User: The target is a bacterial protein containing a helix-turn-helix (HTH) domain. Where is the site?

Target: MGHKTKRILYIYKKLLSNHHVNVKHMAQFFNTNTRTIQRDIQDIKSFLNEQNQTILYEKTTCNYYIAYKNAFDDDYIQTNVTYEMTYQVYRQINKQYDTYIIQKNRQTIKVVLAIPRADAINLCFMYRKSLRMISPEILVKNFSQELSQLQNNYILKTI

Starting minibinder: SAIRAALRLGQIVQTLPEAALEPFREHLDEPPDEGADEIIRSLIEVFGLPESIAEAMRRERRRRQ

Predicted starting complex, target first:
Amino acid sequence: MGHKTKRILYIYKKLLSNHHVNVKHMAQFFNTNTRTIQRDIQDIKSFLNEQNQTILYEKTTCNYYIAYKNAFDDDYIQTNVTYEMTYQVYRQINKQYDTYIIQKNRQTIKVVLAIPRADAINLCFMYRKSLRMISPEILVKNFSQELSQLQNNYILKTI
Amino acid sequence: SAIRAALRLGQIVQTLPEAALEPFREHLDEPPDEGADEIIRSLIEVFGLPESIAEAMRRERRRRQ
């Protein structure tokens, strides 16, 4: 009973943190068959479908990944995102979003926003050094990956 | 079902900071099936649920029983 729950949670965490799950690798990791892992992925997919998300399969890499069912639905799905920001930025953010203050420091404030995922990442680009995303970990990792990809556009690799 | 409840709790733990997690225990409107302790343990091990929050969830479950 608990083994399935823990296995499904692990696969879900992997999808959130690494964006990709290989079924054969997971079957080897859990010492089970690929059919069992595919059933677990189907359970996660059913849960995500209620939130306008799904799980797709990429044939070239043999990986499963989370995707939104519709690009317009991404704008309506909100999540709680925690930032650390300057007080000046907070005053502007508080005009546009519902905020919940967690902690006040001398120069910065930690705040939770209920915000669409796309807006959450855009705030980081808009306010740059004056705002830092703290959580959730999956969005922090996504932002870091986008920064790395943008950096690669400007870094020439030598052969 | 227990799997759906575990997935939702994992999602909440992933998206909220520790200080904001204490109120979410009130969203356990239905008792999970047997294995509630296993769900909480799995959230600690896999999602890094803080032990203080896990203990609060256990206290709330006992209070409702």
């Amino acid at each position: 009973m608990g083994h399935k729950t823990k296995r499904i949670l692990y696969i879900y965490k992997k999808l959130l943190s690494n964006h990709h799950v290989n079924v054969k690798h997971m079957a080897q990791f859990f010492n089970t068959n690929t059919r069992t892992i595919q059933r677990d992925i189907q359970d996660i997919k059913s849960f995500l479908n209620e939130q306008n998300q799904t799980i797709l399969y990429e044939k070239t890499t043999c990986n499963y990944y989370i995707a939104y069912k519709n690009a317009f639905d991404d704008d309506y799905i909100q999540t709680n995102v925690t930032y650390e920001m300057t007080y000046q930025v907070y005053r502007q953010i508080n005009k546009q979003y519902d905020t919940y203050i967690i902690q006040k420091n001398r120069q910065t404030i930690k705040v939770v926003l209920a915000i669409p995922r796309a807006d959450a990442i855009n705030l980081c680009f808009m306010y740059r050094k004056s705002l830092r995303m703290i959580s959730p970990e999956i969005l922090v990792k996504n932002f870091s990956q986008e920064l790395s990809q943008l950096q690669n556009n400007y870094i020439l690799k030598t052969i | 079902s227990a799997i759906r409840a575990a997935l939702r709790l994992g999602q909440i733990v992933q998206t909220l900071p520790e200080a904001a997690l204490e109120p979410f225990r009130e969203h356990l409107d239905e008792p999970p099936d047997e294995g509630a302790d296993e769900i909480i343990r799995s959230l600690i091990e896999v999602f890094g649920l803080p032990e203080s929050i896990a203990e609060a969830m256990r206290r709330e479950r006992r209070r409702r029983q």

Model: It spans helices near the target's N-terminus and a strand region further along. The starting design has no reliable placement there. All structures and binding changes here are computed, not measured.

User: Binder Gln14, in helix 1, and Gln44's predecessor Ile44, in helix 3, thus have no known partners. Does Q14A+I44Q reduce binding?

Model: No, predicted binding increases, making this the working design. Ala14 grazes target Leu16, while Gln44 has no lasting partner. Alanine favors helices, but these contacts don't explain the gain.

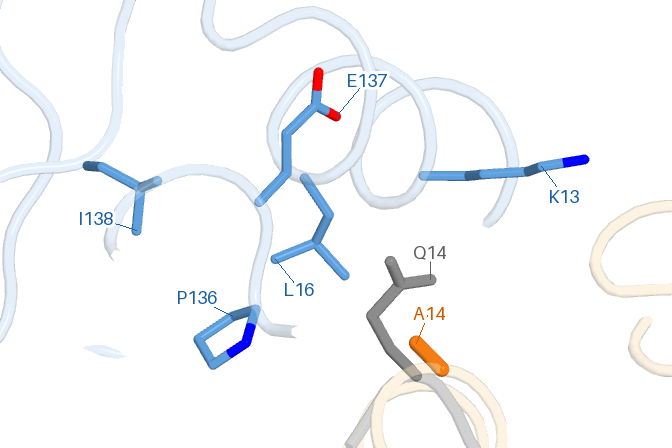
Q14A near target Lys13 and Leu16, with the old side chain gray, the new orange and target residues blue. Throughout, dashed lines are the polar contacts of just the one model drawn; the discussion ignores those that don't recur across predictions.

User: In binder helix 1, Leu7 rests against target Tyr12, Ile44 and Phe47, and Gln11 hydrogen-bonds to target Tyr12 and Gln51. Binder Phe24 brushes target Tyr100. How would L7R+Q11E+F24L change the interaction?

Model: It would greatly weaken predicted binding, leaving no dependable pose. Putting charges against a largely hydrophobic patch is probably costly.

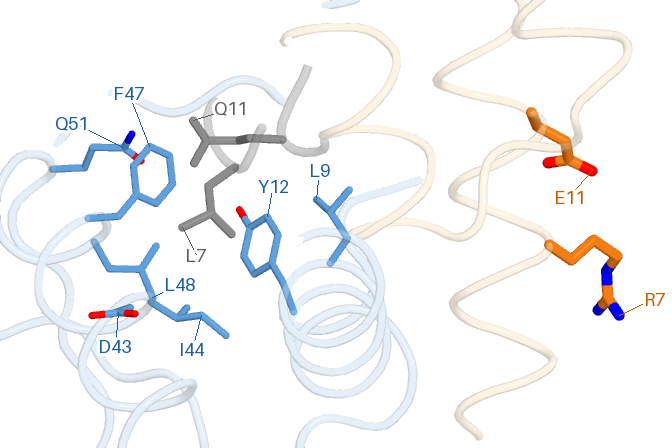
L7R+Q11E overlaid on the earlier pose, near target Tyr12, Phe47 and Gln51.

User: Binder Pro31 (loop), Gly35 (helix 3) and Arg61 (helix 4) have no regular partners. Should I worry about P31I+G35M+R61V?

Model: No, predicted binding improves greatly, and all three mutations carry forward. The pose shifts, Met35 skims target Thr5, and binder Phe47 meets target Tyr12. Replacing glycine may steady helix 3, but no mutation is isolated.

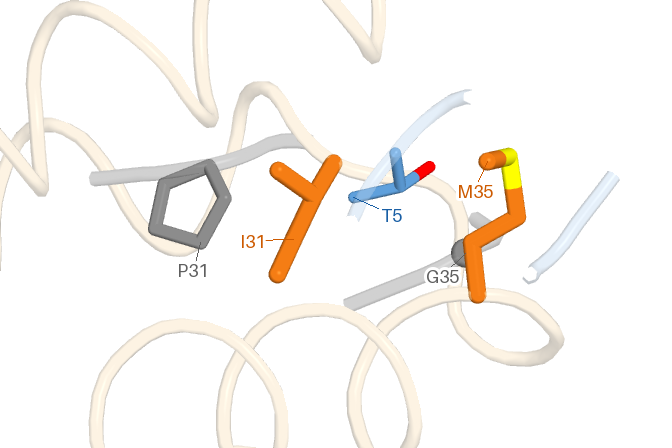
G35M+P31I with target Thr5.

User: Binder Leu16 grazes target Lys104. In helix 3, binder Glu38 hydrogen-bonds to target Gly2 and Thr5, and binder Glu45 salt-bridges target Lys6. Does L16A+E38Y+E45R reduce binding?

Model: Yes, in the prediction. Tyr38 keeps the Gly2 bond, but Ala16 loses touch and Arg45 sits near target Lys6, probably turning attraction into repulsion.

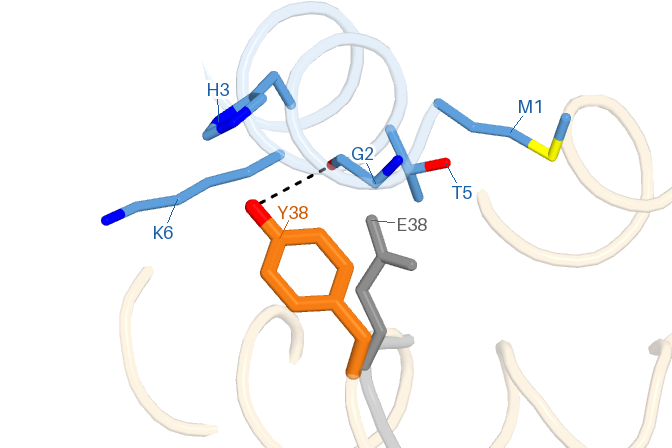
E38Y near target Gly2, Thr5 and Lys6.

User: Binder Arg4 salt-bridges target Glu50, Leu7 fills the hydrophobic patch, and Ile39 brushes target Thr5. What would R4L+L7M+I39E do?

Model: Predicted binding would fall sharply. In a shifted pose, Leu4 meets target Phe47, Met7 adds target Ile8, and Glu39 hydrogen-bonds to target Thr5. Losing Arg4's bridge may matter, although binder Arg8 takes it over.

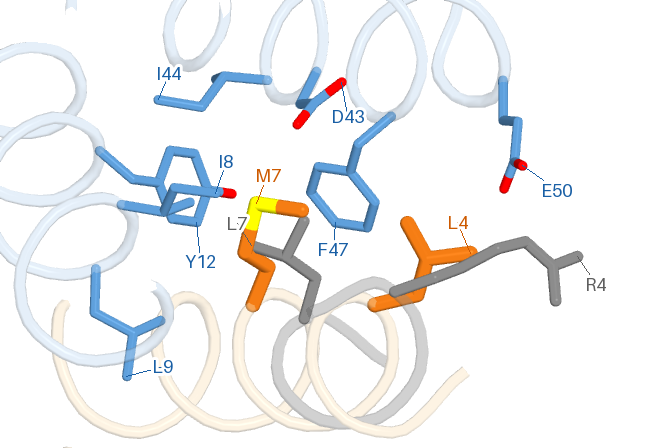
L7M+R4L near target Ile8, Phe47 and Glu50.

User: Binder Ile3 lies against target Lys4, Thr5 and Ile8, while Gln11 and Glu38 make their hydrogen bonds. Might I3V+Q11F+E38D wreck binding?

Model: It is predicted to worsen. Val3 makes only light contact, Asp38 loses the bond to target Gly2, and Phe11 touches target Tyr12 without hydrogen bonding. Each loss could contribute.

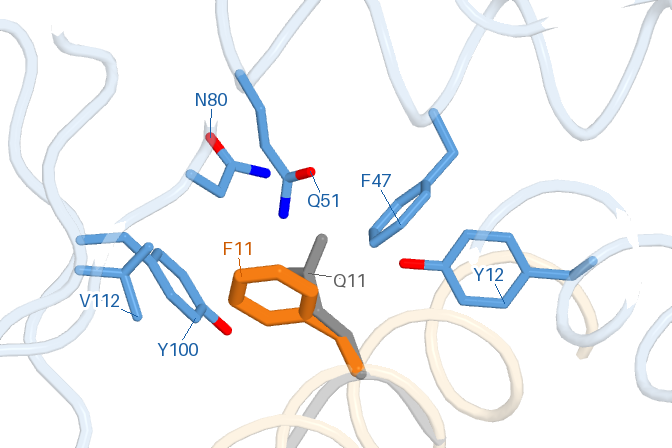
Q11F near target Tyr12 and Gln51, with the old binder overlaid on the new pose.

User: Binder Leu7 occupies its patch, loop residue Ala19 is free, and Glu38 holds target Gly2 and Thr5. Does L7Y+A19Y+E38T reduce binding?

Model: Yes, predicted binding drops steeply. Tyr7 hydrogen-bonds to target Asp43 and Tyr19 to target Gln103, while Thr38 loses its bonds. The pose shifts and helix 3 loses contacts with target Lys6 and Leu9, perhaps displaced by the bulky rings.

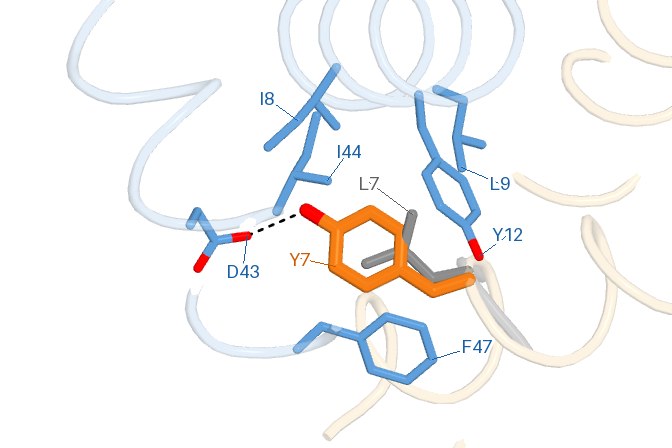
L7Y near target Tyr12 and Asp43, with the old binder overlaid on the new pose.

User: Binder Leu43 leans on target Leu9, and Leu7 and Glu38 sit as before. How would L7N+E38Q+L43W change things?

Model: Predicted binding would be far weaker, with no trustworthy placement. Polar asparagine probably suits the hydrophobic patch poorly, and tryptophan may crowd target Leu9.

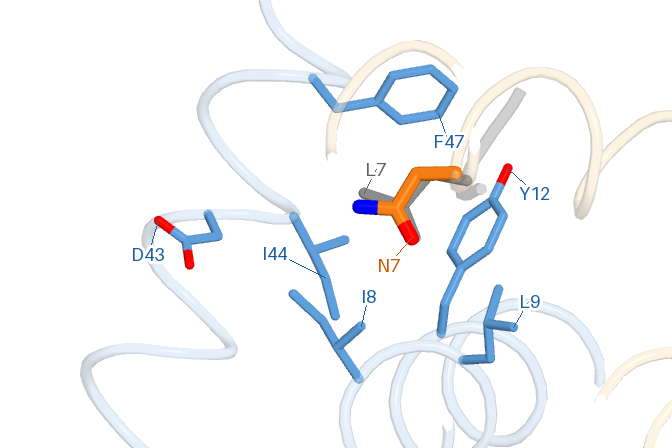
L7N overlaid on the earlier pose, near target Tyr12, Ile44 and Phe47.

User: Binder Arg4 pairs with target Glu50. Binder Ala14 and loop residue Pro17 make backbone hydrogen bonds with target Ile101 and Lys104, respectively. Is R4N+A14I+P17Q a worry?

Model: Yes, predicted binding is much worse. Asn4 merely brushes Glu50, which binder Arg8 bridges instead, and both backbone bonds vanish. Branched isoleucine may keep the backbones apart.

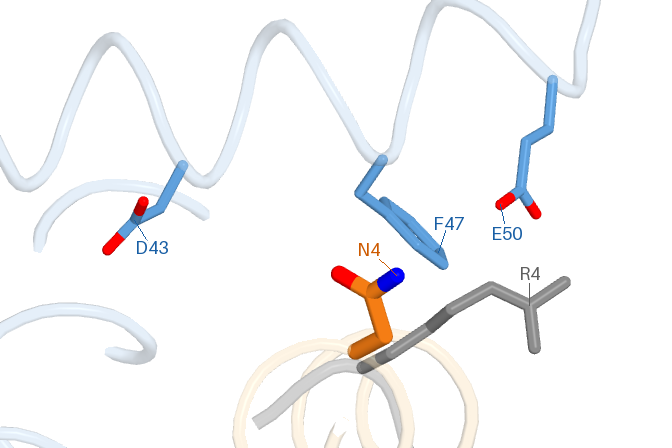
R4N near target Asp43, Phe47 and Glu50.

User: Binder Leu7 touches target Tyr12, Ile44 and Phe47, and binder Glu18 skims target Lys104. Does L7F+E18Q reduce binding?

Model: Yes, modelled binding declines. Phe7 adds target Ile8 and Leu9, but binder Ile3 and Leu43 lose those same partners, and Gln18 loses touch. The ring may displace its neighbors.

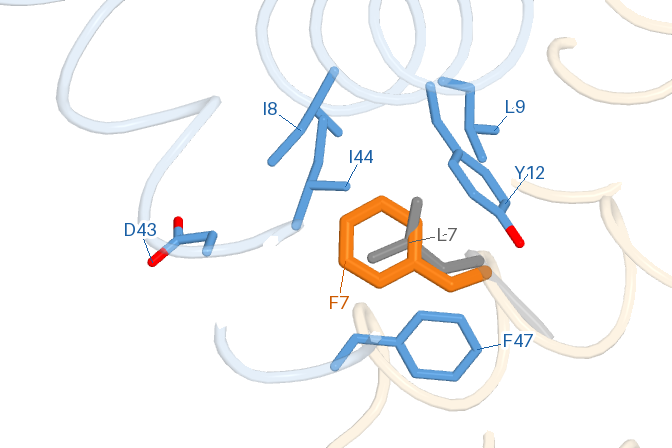
L7F near target Ile8 and Leu9, with the old binder overlaid on the new pose.

User: Binder Leu7 and Gln11 both rest on target Tyr12 and Phe47. What would L7Q+Q11D do?

Model: It would severely weaken predicted binding. Gln7 loses target Ile44, and Asp11 keeps Tyr12 but loses target Phe47 and Gln51. Hydrophobicity at 7 and reach at 11 both seem useful.

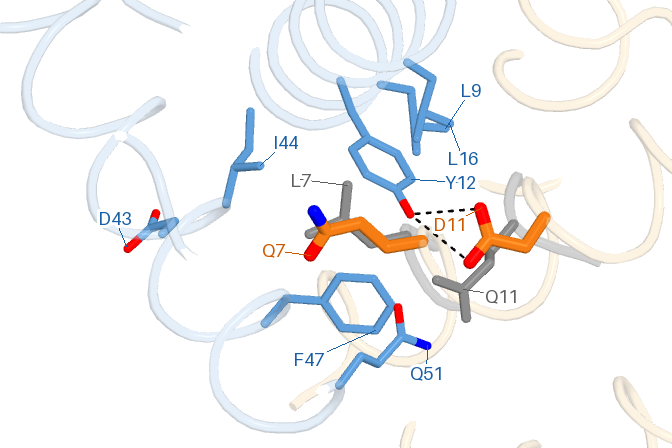
L7Q+Q11D near target Tyr12, Ile44 and Gln51.

User: Binder Ala6 touches target Leu9, Leu7 fills its patch, and Ser42 meets target Lys6. Should A6R+L7A+S42D concern me?

Model: Yes, predicted binding falls heavily and the pose becomes uncertain. Alanine probably underfills the patch, while arginine brings bulk and charge beside target Leu9.

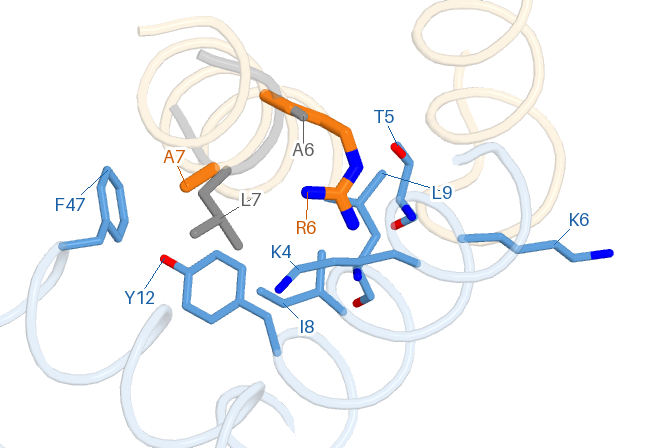
L7A+A6R overlaid on the earlier pose, near target Leu9 and Tyr12.

User: Binder Ala6 touches target Leu9, Asp33 in helix 3 is free, and Glu38 bonds to target Gly2 and Thr5. Does A6V+D33P+E38N reduce binding?

Model: No, predicted binding increases, and this becomes the working design. Val6 reaches target Thr5 as well as Leu9, Pro33 stays free, and Asn38 keeps only the Gly2 bond. A snugger fit or a stiffer helix start could be responsible.

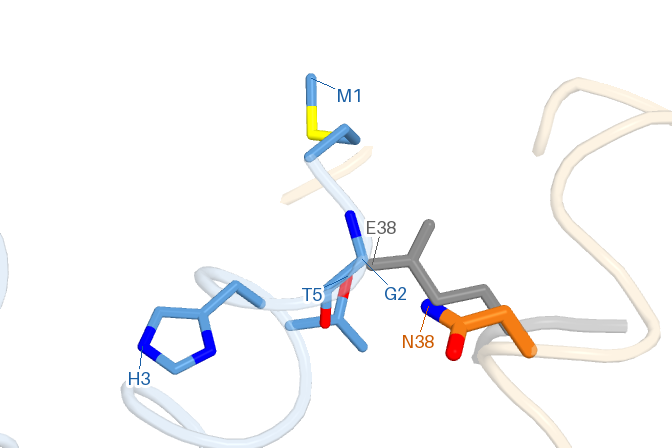
E38N near target Gly2 and Thr5.

User: Binder Gln11 bonds to target Tyr12 and Gln51, and binder Thr15 grazes target Thr99. How would Q11H+T15G change the interaction?

Model: Predicted binding would weaken greatly. His11 keeps Tyr12 but loses target Gln51 and Phe47, and binder Asn38's bond disappears. Gly15 loses touch and may loosen helix 1.

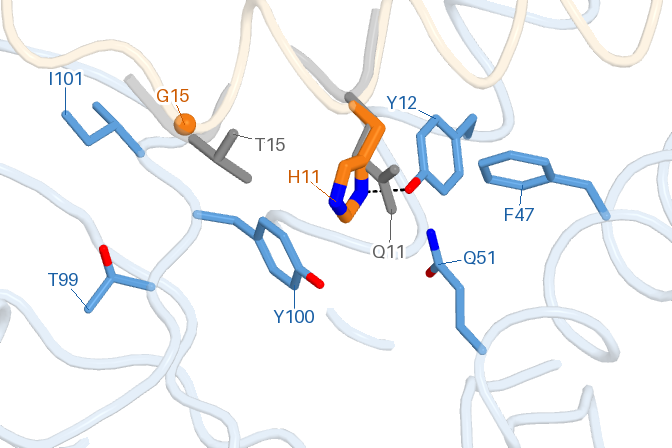
Q11H+T15G near target Tyr12, Gln51 and Thr99.

User: Binder Leu7 now also touches target Ile8, Ala14 lies against target Tyr100 while bonding to Ile101, and Pro17 holds target Lys104. Could L7I+A14D+P17D wreck binding?

Model: Yes, predicted binding is far worse, with no settled pose. Aspartate may be unwelcome in the close approach at 14, though isoleucine's different branching could also matter.

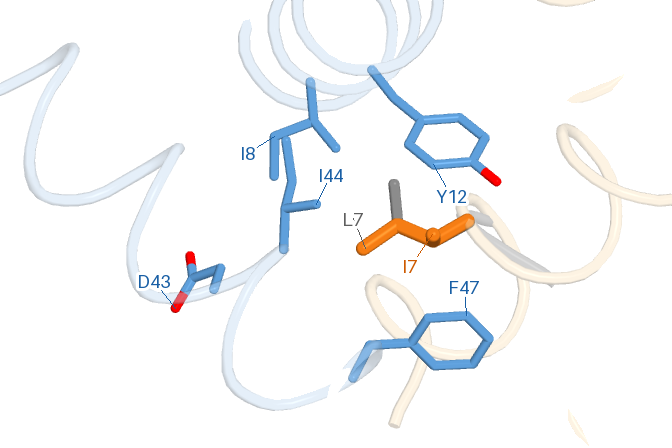
L7I near target Ile8, Tyr12 and Phe47.

User: Binder Leu16 now has no regular partner, while Pro17 bonds to target Lys104. Does L16Q+P17D reduce binding?

Model: Yes, computed binding decreases. Neither new residue holds the target. Proline's rigidity may position the loop for that backbone bond.

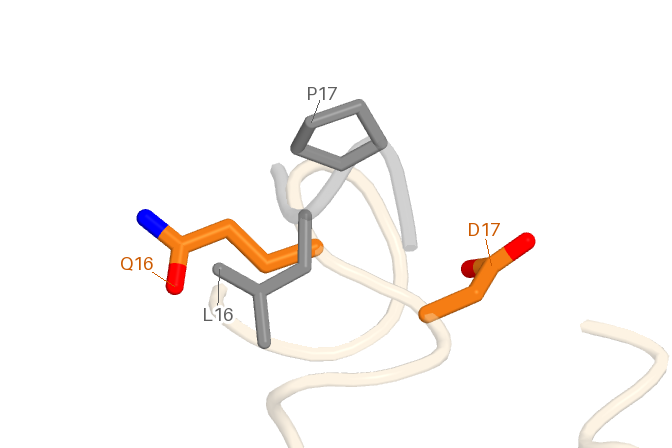
P17D+L16Q, with the old binder overlaid on the new pose and no target residue close enough to draw.

User: Binder Val13 is free of the target, and Ala14 sits against target Tyr100 and Ile101. What would V13K+A14D do?

Model: Predicted binding would plunge, leaving no credible pose. Aspartate at 14 again looks suspect, though Lys13 could disturb the binder's fold.

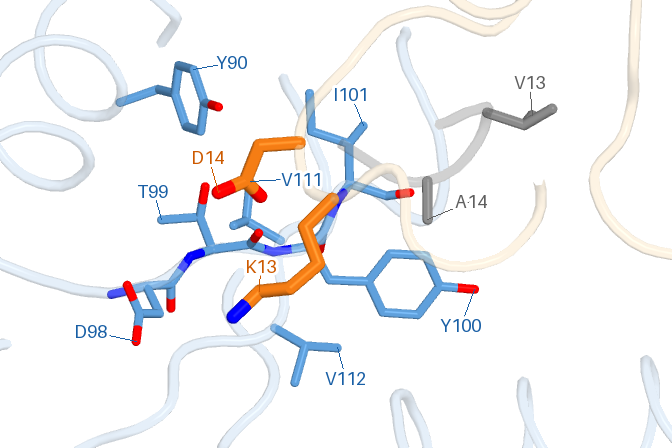
A14D+V13K overlaid on the earlier pose, near target Tyr100 and Ile101.

User: Which design is best overall, and what does this target want?

Model: The best carries A6V+Q14A+P31I+D33P+G35M+E38N+I44Q+R61V. Its predicted binding is far better than the start's, with a confidently modelled interface.

Final design: SAIRAVLRLGQIVATLPEAALEPFREHLDEIPPEMADNIIRSLQEVFGLPESIAEAMRREVRRRQ

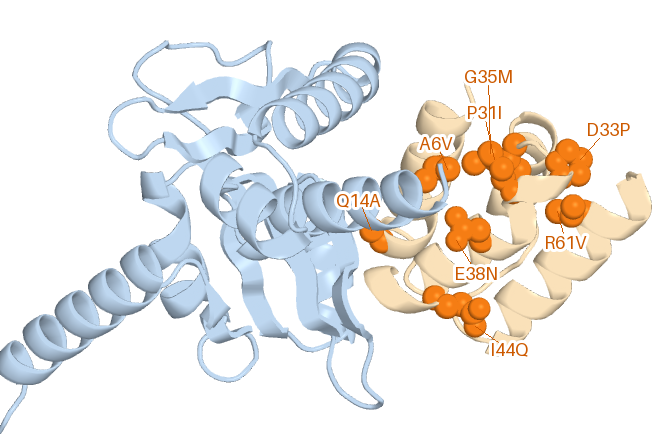
The final complex, with the target pale blue, the binder pale orange and changed side chains as orange spheres.

Mutations always came in groups, so individual preferences are inferences. In binder helix 1, the predictions favor leucine at 7 against target Ile8, Tyr12, Ile44 and Phe47; every variant replacing it fares worse. They also favor glutamine at 11 bonding to target Tyr12 and Gln51, arginine at 4 opposite target Glu50, and a compact hydrophobic residue at 6. Small Ala14 and rigid Pro17 appear to support backbone bonds with target Ile101 and Lys104.

In binder helix 3, they favor hydrophobic Leu43, Val46 and Phe47 around target Leu9, Asn38 bonding to target Gly2, and Glu45 opposite target Lys6. They disfavor polar or oversized residues at 7, bulk or charge at 14, and positive charge at 45.